Nanobody designs against a bacterial HEPN domain-containing protein

Target sequence: MKPEQKSLIDYRRYRSEDCLKEAELLIQHNHFNAAVNRLYYACFYIVSALLLSEDMYSAKHSGIISLFNRHWVRHQRVDKSLGRFYKEIFSYRQKGDYDDLVYFEREQAELLYQEATAFVNILKSKLP

Starting nanobody, numbered sequentially along the chain: QVQLVESGGGLVQAGGSLRLSCAVSGRTDSLYAVGWFRQAPGKEREFVAGITVIFGVTYVADSAKGRFTISRDNAKNSVYLQMDSLKPEDTALYYCAARESHDVLRFRDPDAFDYWGQGTQVTVSS

All structures and changes in binding described here were predicted by computer, and none was measured.

1. We began with nanobody mutations V57L and F107R. V57, in CDR2, lay against target L111, Q114 and E115, and F107, in CDR3, against target Q108 and L111. In this variant, predicted recognition was far poorer than in the starting design. No reliable pose emerged, though charge may be unwelcome beside the target's leucine.

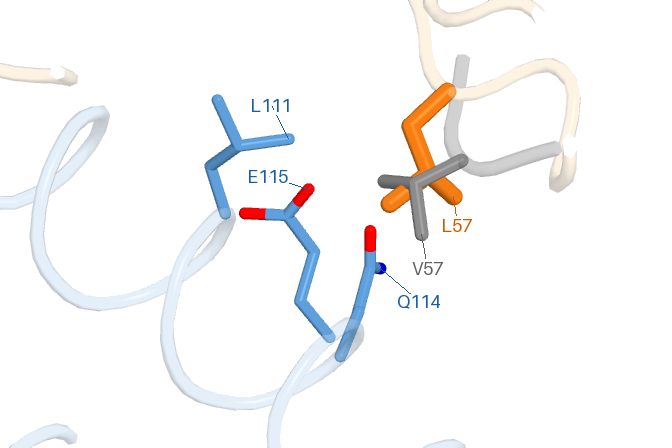
V57L is shown with target L111, Q114 and E115, the old side chain gray, the new one orange and the target blue. Each close-up shows one of several predicted models, with close polar atoms joined by dashes; some don't hold up in repeat predictions, and the text doesn't count them.

2. Next came F55L and Y59R, both in CDR2. F55 filled a largely hydrophobic target patch of L82, F85, E115, A118, F119 and I122, while Y59 grazed target E107. The forecast was a severe impairment. The complex could not be placed reliably, but leucine may be too small for that patch.

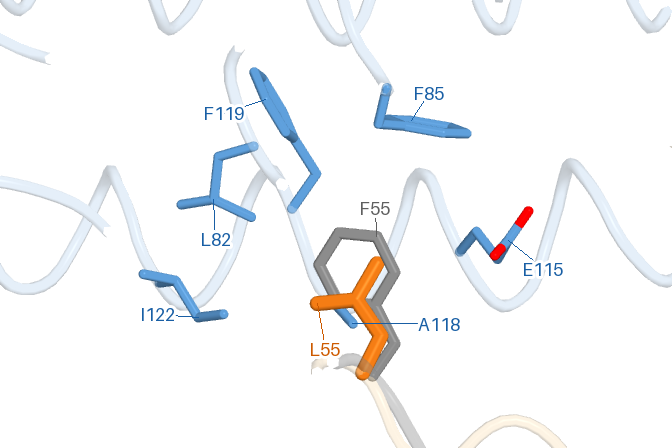
F55L is shown with target L82, F85, A118, F119 and I122.

3. V104L enlarged a CDR3 valine that nestled among target Y92, F104, Q108, L111 and L112, its backbone hydrogen-bonded to Y92. It produced no net change in predicted binding, so valine stayed. Leucine added a backbone bond to target Q108 but lost packing with F104 and Q108, perhaps an even trade.

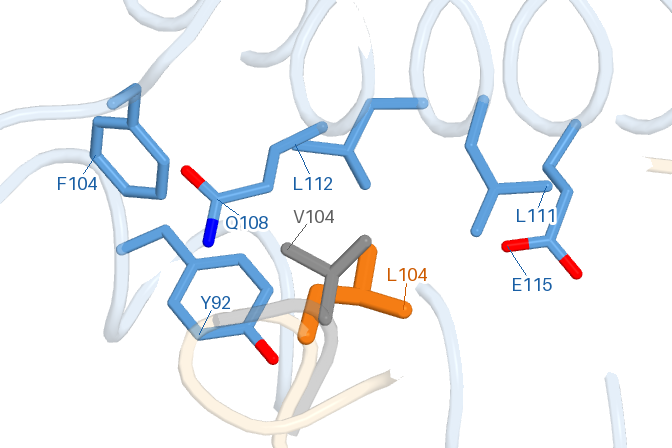
V104L is shown with target Y92, F104, Q108, L111 and L112.

4. V104T put a hydroxyl into that same site. Predicted recognition improved, making this the best design so far. Threonine kept target L111 and L112 and hydrogen-bonded to target E88 and E115. Its shape resembles valine's, so it probably preserved the fit while offering the nearby acids a partner.

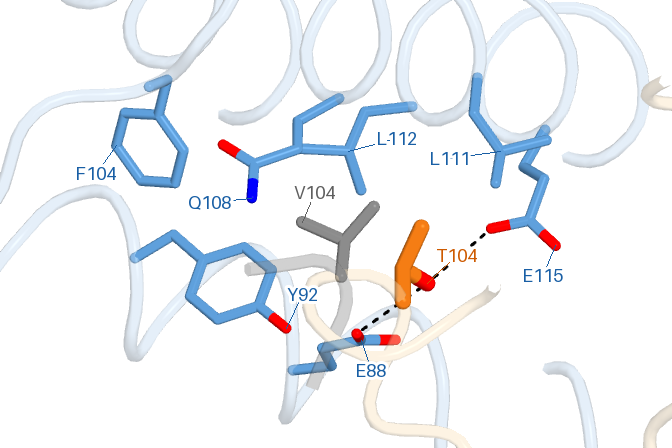
V104T is shown with target E88, Y92, L111, L112 and E115.

5. On that threonine design we tried T58Y and H102R. T58, in CDR2, brushed target Q114, and H102, in CDR3, rested on target S81 and R84. The likely result was a large impairment. Without a dependable pose, repulsion between the new arginine and target R84 remained only a guess.

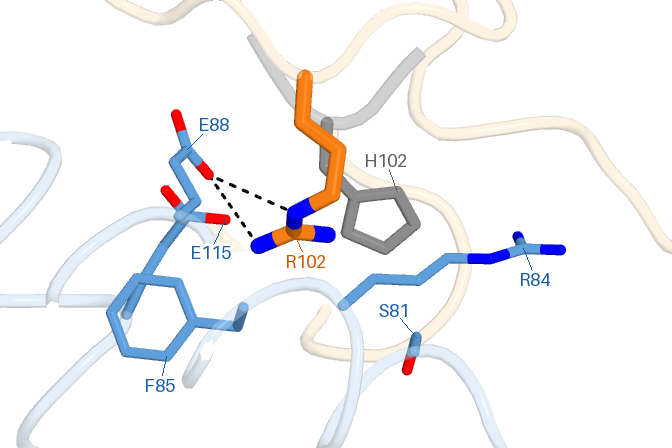
H102R is shown with target S81, R84 and E88.

6. S30R changed a CDR1 serine at the fringe of target K80 and R84, while F55L again altered the ring in the hydrophobic patch. Together they produced a large loss in predicted binding. L55 held only target L82 and A118, and R30 skimmed target R84. An underfilled patch and like charges could both have contributed.

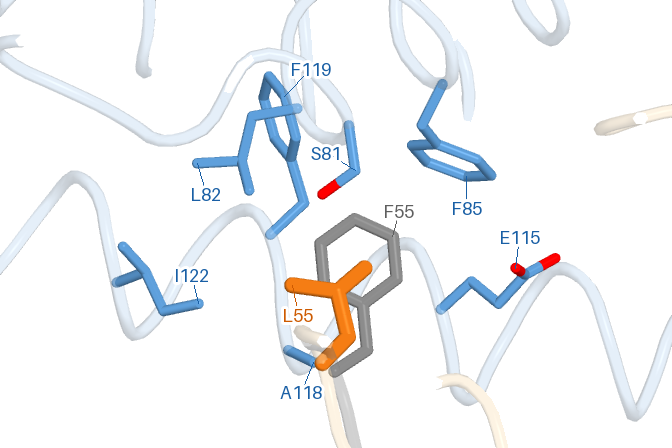
F55L is shown with target L82, F85, A118, F119 and I122.

7. H102Y and F107R replaced CDR3 residues touching target S81 and R84, and target E107 and L111, respectively. Modelled recognition was far poorer than in the best design so far. The pose was uncertain, and although F107R had now featured in two large losses, it was never tested alone.

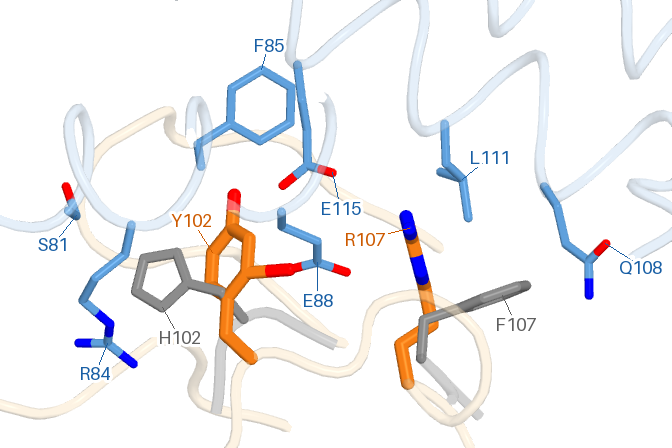
H102Y and F107R are shown with target S81, R84, Q108 and L111.

8. S30Y and Y32W enlarged two CDR1 residues. S30 barely reached target K80 and R84, while Y32 leaned on target E115 and hydrogen-bonded to it. The prediction was an impairment. W32 kept the bond but lost the packing, and Y30 stayed peripheral, so the extra bulk apparently bought little.

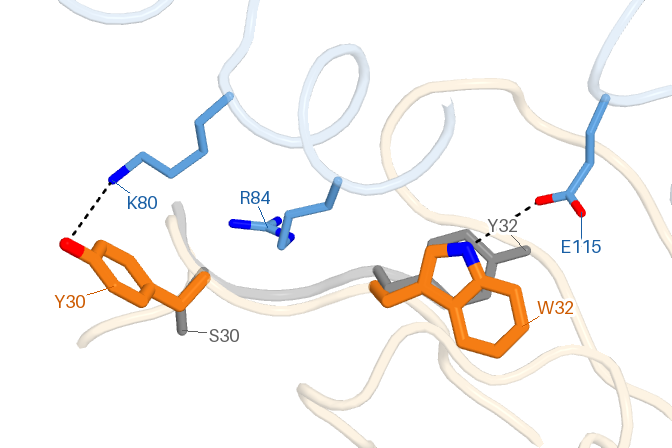
Y32W and S30Y are shown with target K80, R84 and E115.

9. D103F and T104Y brought aromatic rings into CDR3. D103 sat near the like-charged target E88, and T104 bonded to target E88 and E115. The pair produced a loss in predicted binding. F103 found no lasting partner, and Y104 lay against target Y92, F104, Q108 and L112. Giving up threonine's hydrogen bonds plausibly contributed.

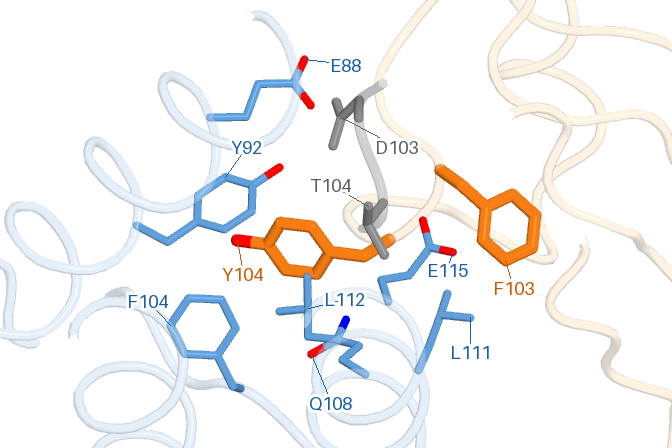
T104Y and D103F are shown with target E88, Y92, L112 and E115.

10. S101G removed a CDR3 side chain that had no steady contact with the target. Predicted recognition was about equal to that of the best design so far, and serine stayed. Glycine made no lasting contact either, suggesting that this side chain mattered little.

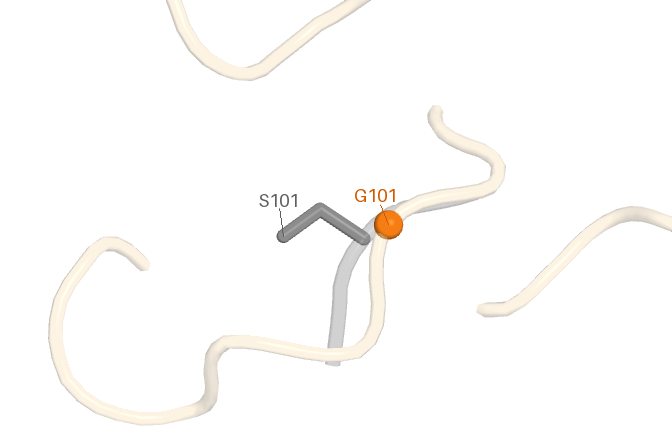
S101G is shown with no target residue near enough to draw.

11. D103Q neutralized the aspartate near target E88. The computed outcome was an impairment. Q103 only brushed target K95, and binder T104 lost its backbone bond to E88. Aspartate may help shape the loop, which would outweigh the apparent repulsion and also fit design 9.

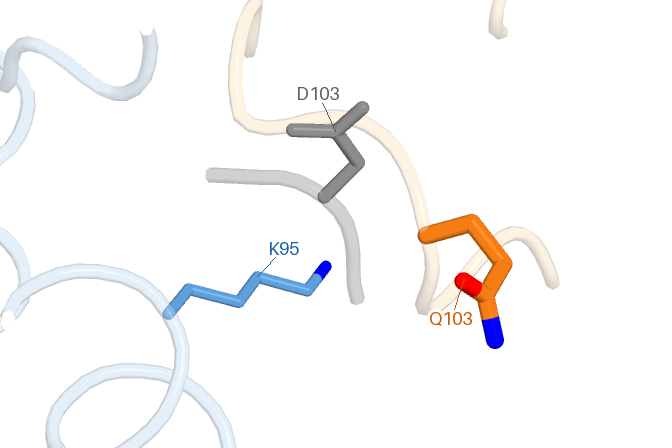
D103Q is shown near target K95, with the old binder laid onto the new pose.

12. S30L and F55V put aliphatic side chains at the edge of target K80 and R84 and in place of the ring in the hydrophobic patch. They produced a large loss in expected binding. No trustworthy pose emerged, but the result fitted the other designs that shrank F55, each also carrying a second mutation.

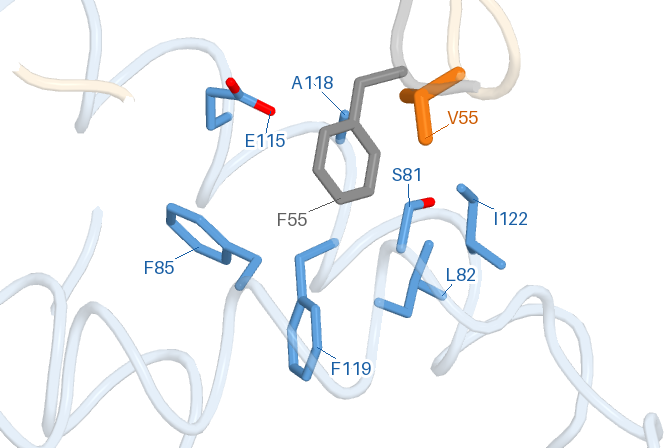
F55V is shown with target L82, F85, A118, F119 and I122.

13. V57H and F107L changed a valine touching target Q114 and E115 and a ring touching target E107 and L111. Predicted recognition was far poorer than in the best design so far. The model found no convincing arrangement, so contacts could not say which mutation was responsible.

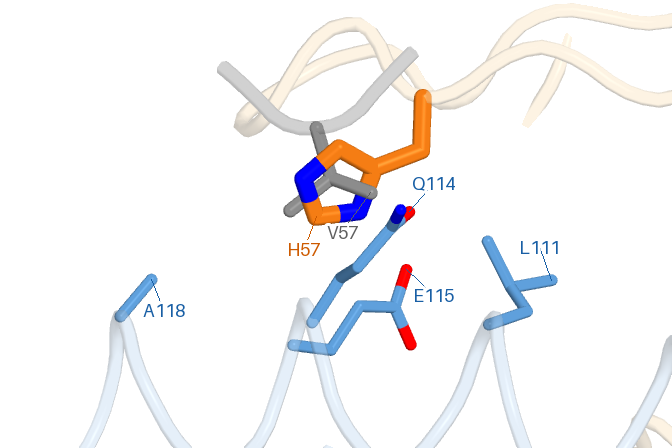
V57H is shown with target L111, Q114, E115 and A118.

14. Y32H and I54Y came next. Y32 was bonded to target E115, and I54, in CDR2, touched target D79 and S81. The forecast was an improvement, and both mutations joined the best design so far. H32 let go of E115, while Y54 extended its reach to target L82 and I122. Wider coverage of the hydrophobic patch was a plausible cause, though neither mutation was isolated.

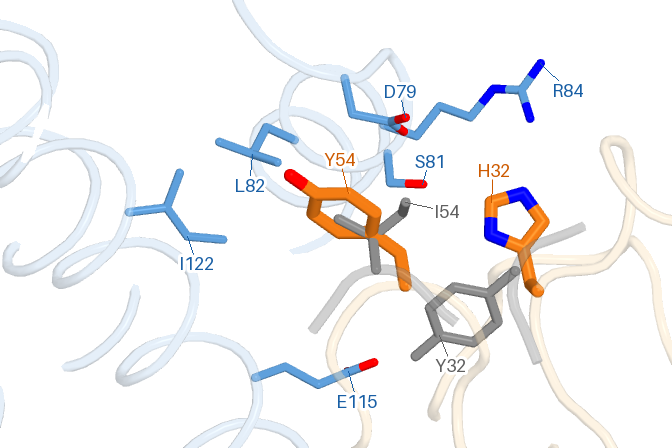
I54Y and Y32H are shown with target D79, S81, L82, E115 and I122.

15. H32F replaced the new histidine, which had no stable target contact. It produced a loss in predicted binding. F32 only grazed target E115, so the contacts explained little. A smaller, polar ring may simply suit this spot near an acid.

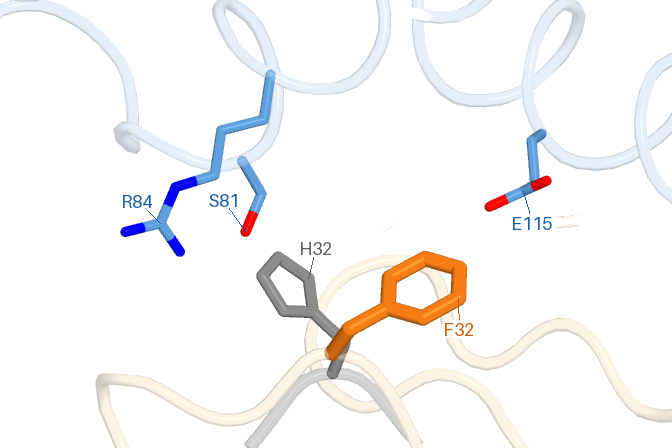
H32F is shown with target S81, R84 and E115.

16. Y54L and F107Y altered two rings, Y54 on target D79, S81, L82 and I122, and F107 on target E107, Q108 and L111. Modelled recognition was far poorer than in the best design so far. L54 no longer reached I122, while Y107 kept the same neighbors. Lost reach might have mattered, but so might the added hydroxyl.

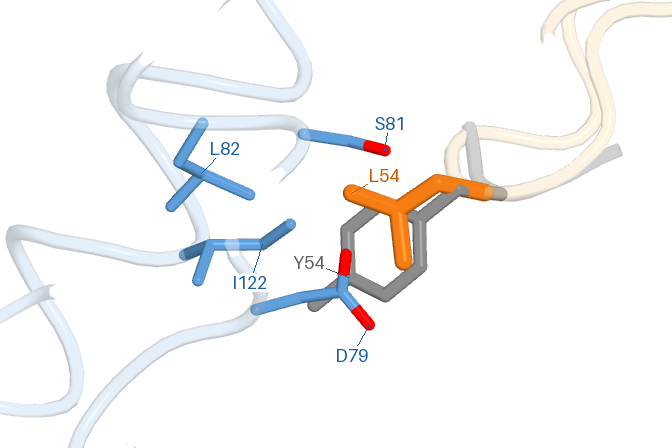
Y54L is shown with target D79, S81, L82 and I122.

17. We then combined S30D and Y59S. S30 had no steady partner at this stage, and Y59 lay against target E107 and L111. The prediction was an improvement, and this became the best design so far. D30 formed salt bridges with target K80 and R84, while S59 left the interface. Matching charge to the basic patch probably helped, although the two mutations were only tested together.

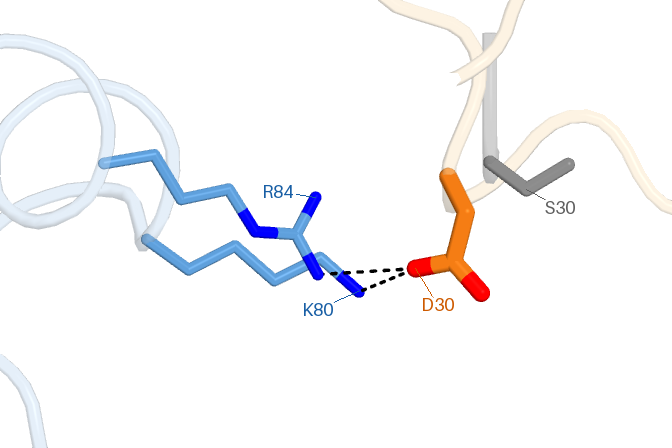
S30D is shown with target K80 and R84.

18. R108K changed a CDR3 arginine resting against target E107. It produced a loss in predicted binding, so arginine stayed. Lysine made a salt bridge with E107, but binder T104 and L105 lost their backbone bonds to target Y92. Arginine may therefore help hold the loop in position.

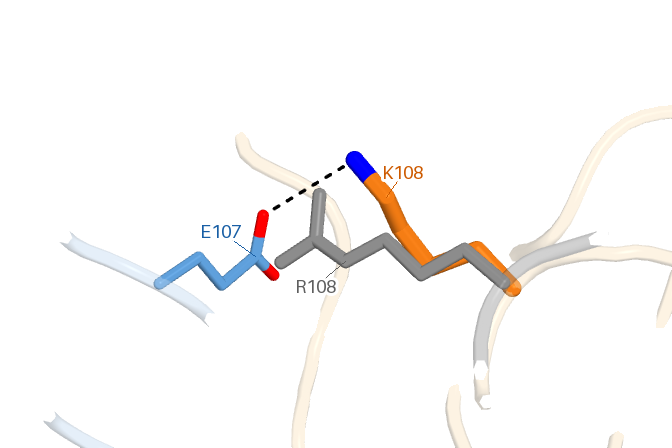
R108K is shown with target E107.

The overall best was design 17, carrying S30D, Y32H, I54Y, Y59S and V104T. Its interface was modelled with confidence, and it was predicted to bind far better than the starting nanobody.

Final sequence: QVQLVESGGGLVQAGGSLRLSCAVSGRTDDLHAVGWFRQAPGKEREFVAGITVYFGVTSVADSAKGRFTISRDNAKNSVYLQMDSLKPEDTALYYCAARESHDTLRFRDPDAFDYWGQGTQVTVSS

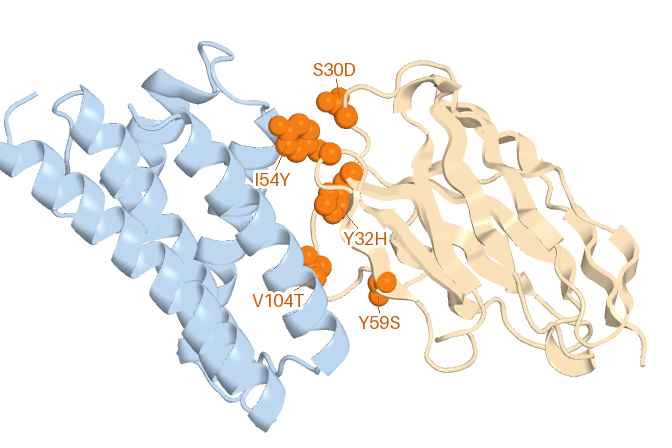
The whole final complex is shown with the target pale blue, the binder pale orange and the side chains that differ from the start as orange spheres.

So what did this target want? The predictions favored aromatic rings at binder positions 54 and 55, covering the hydrophobic patch around target L82, F85, A118 and I122. At binder 104 they favored a compact hydrogen-bonding side chain, threonine, which reached target E88 while fitting against Y92, L111 and L112. Beside it, binder L105 tied its backbone to target Y92 and Q108. An acid at binder 30 suited target K80 and R84, and binder V57 and F107 covered target L111.

The predictions also favored keeping binder H32, D103 and R108, where single replacements lowered expected binding, even when they removed a like charge or added a salt bridge. They argued against shrinking the rings at 54 and 55, placing positive charge near target R84, and replacing binder V57, H102 or F107, although those warnings all rested on paired mutations.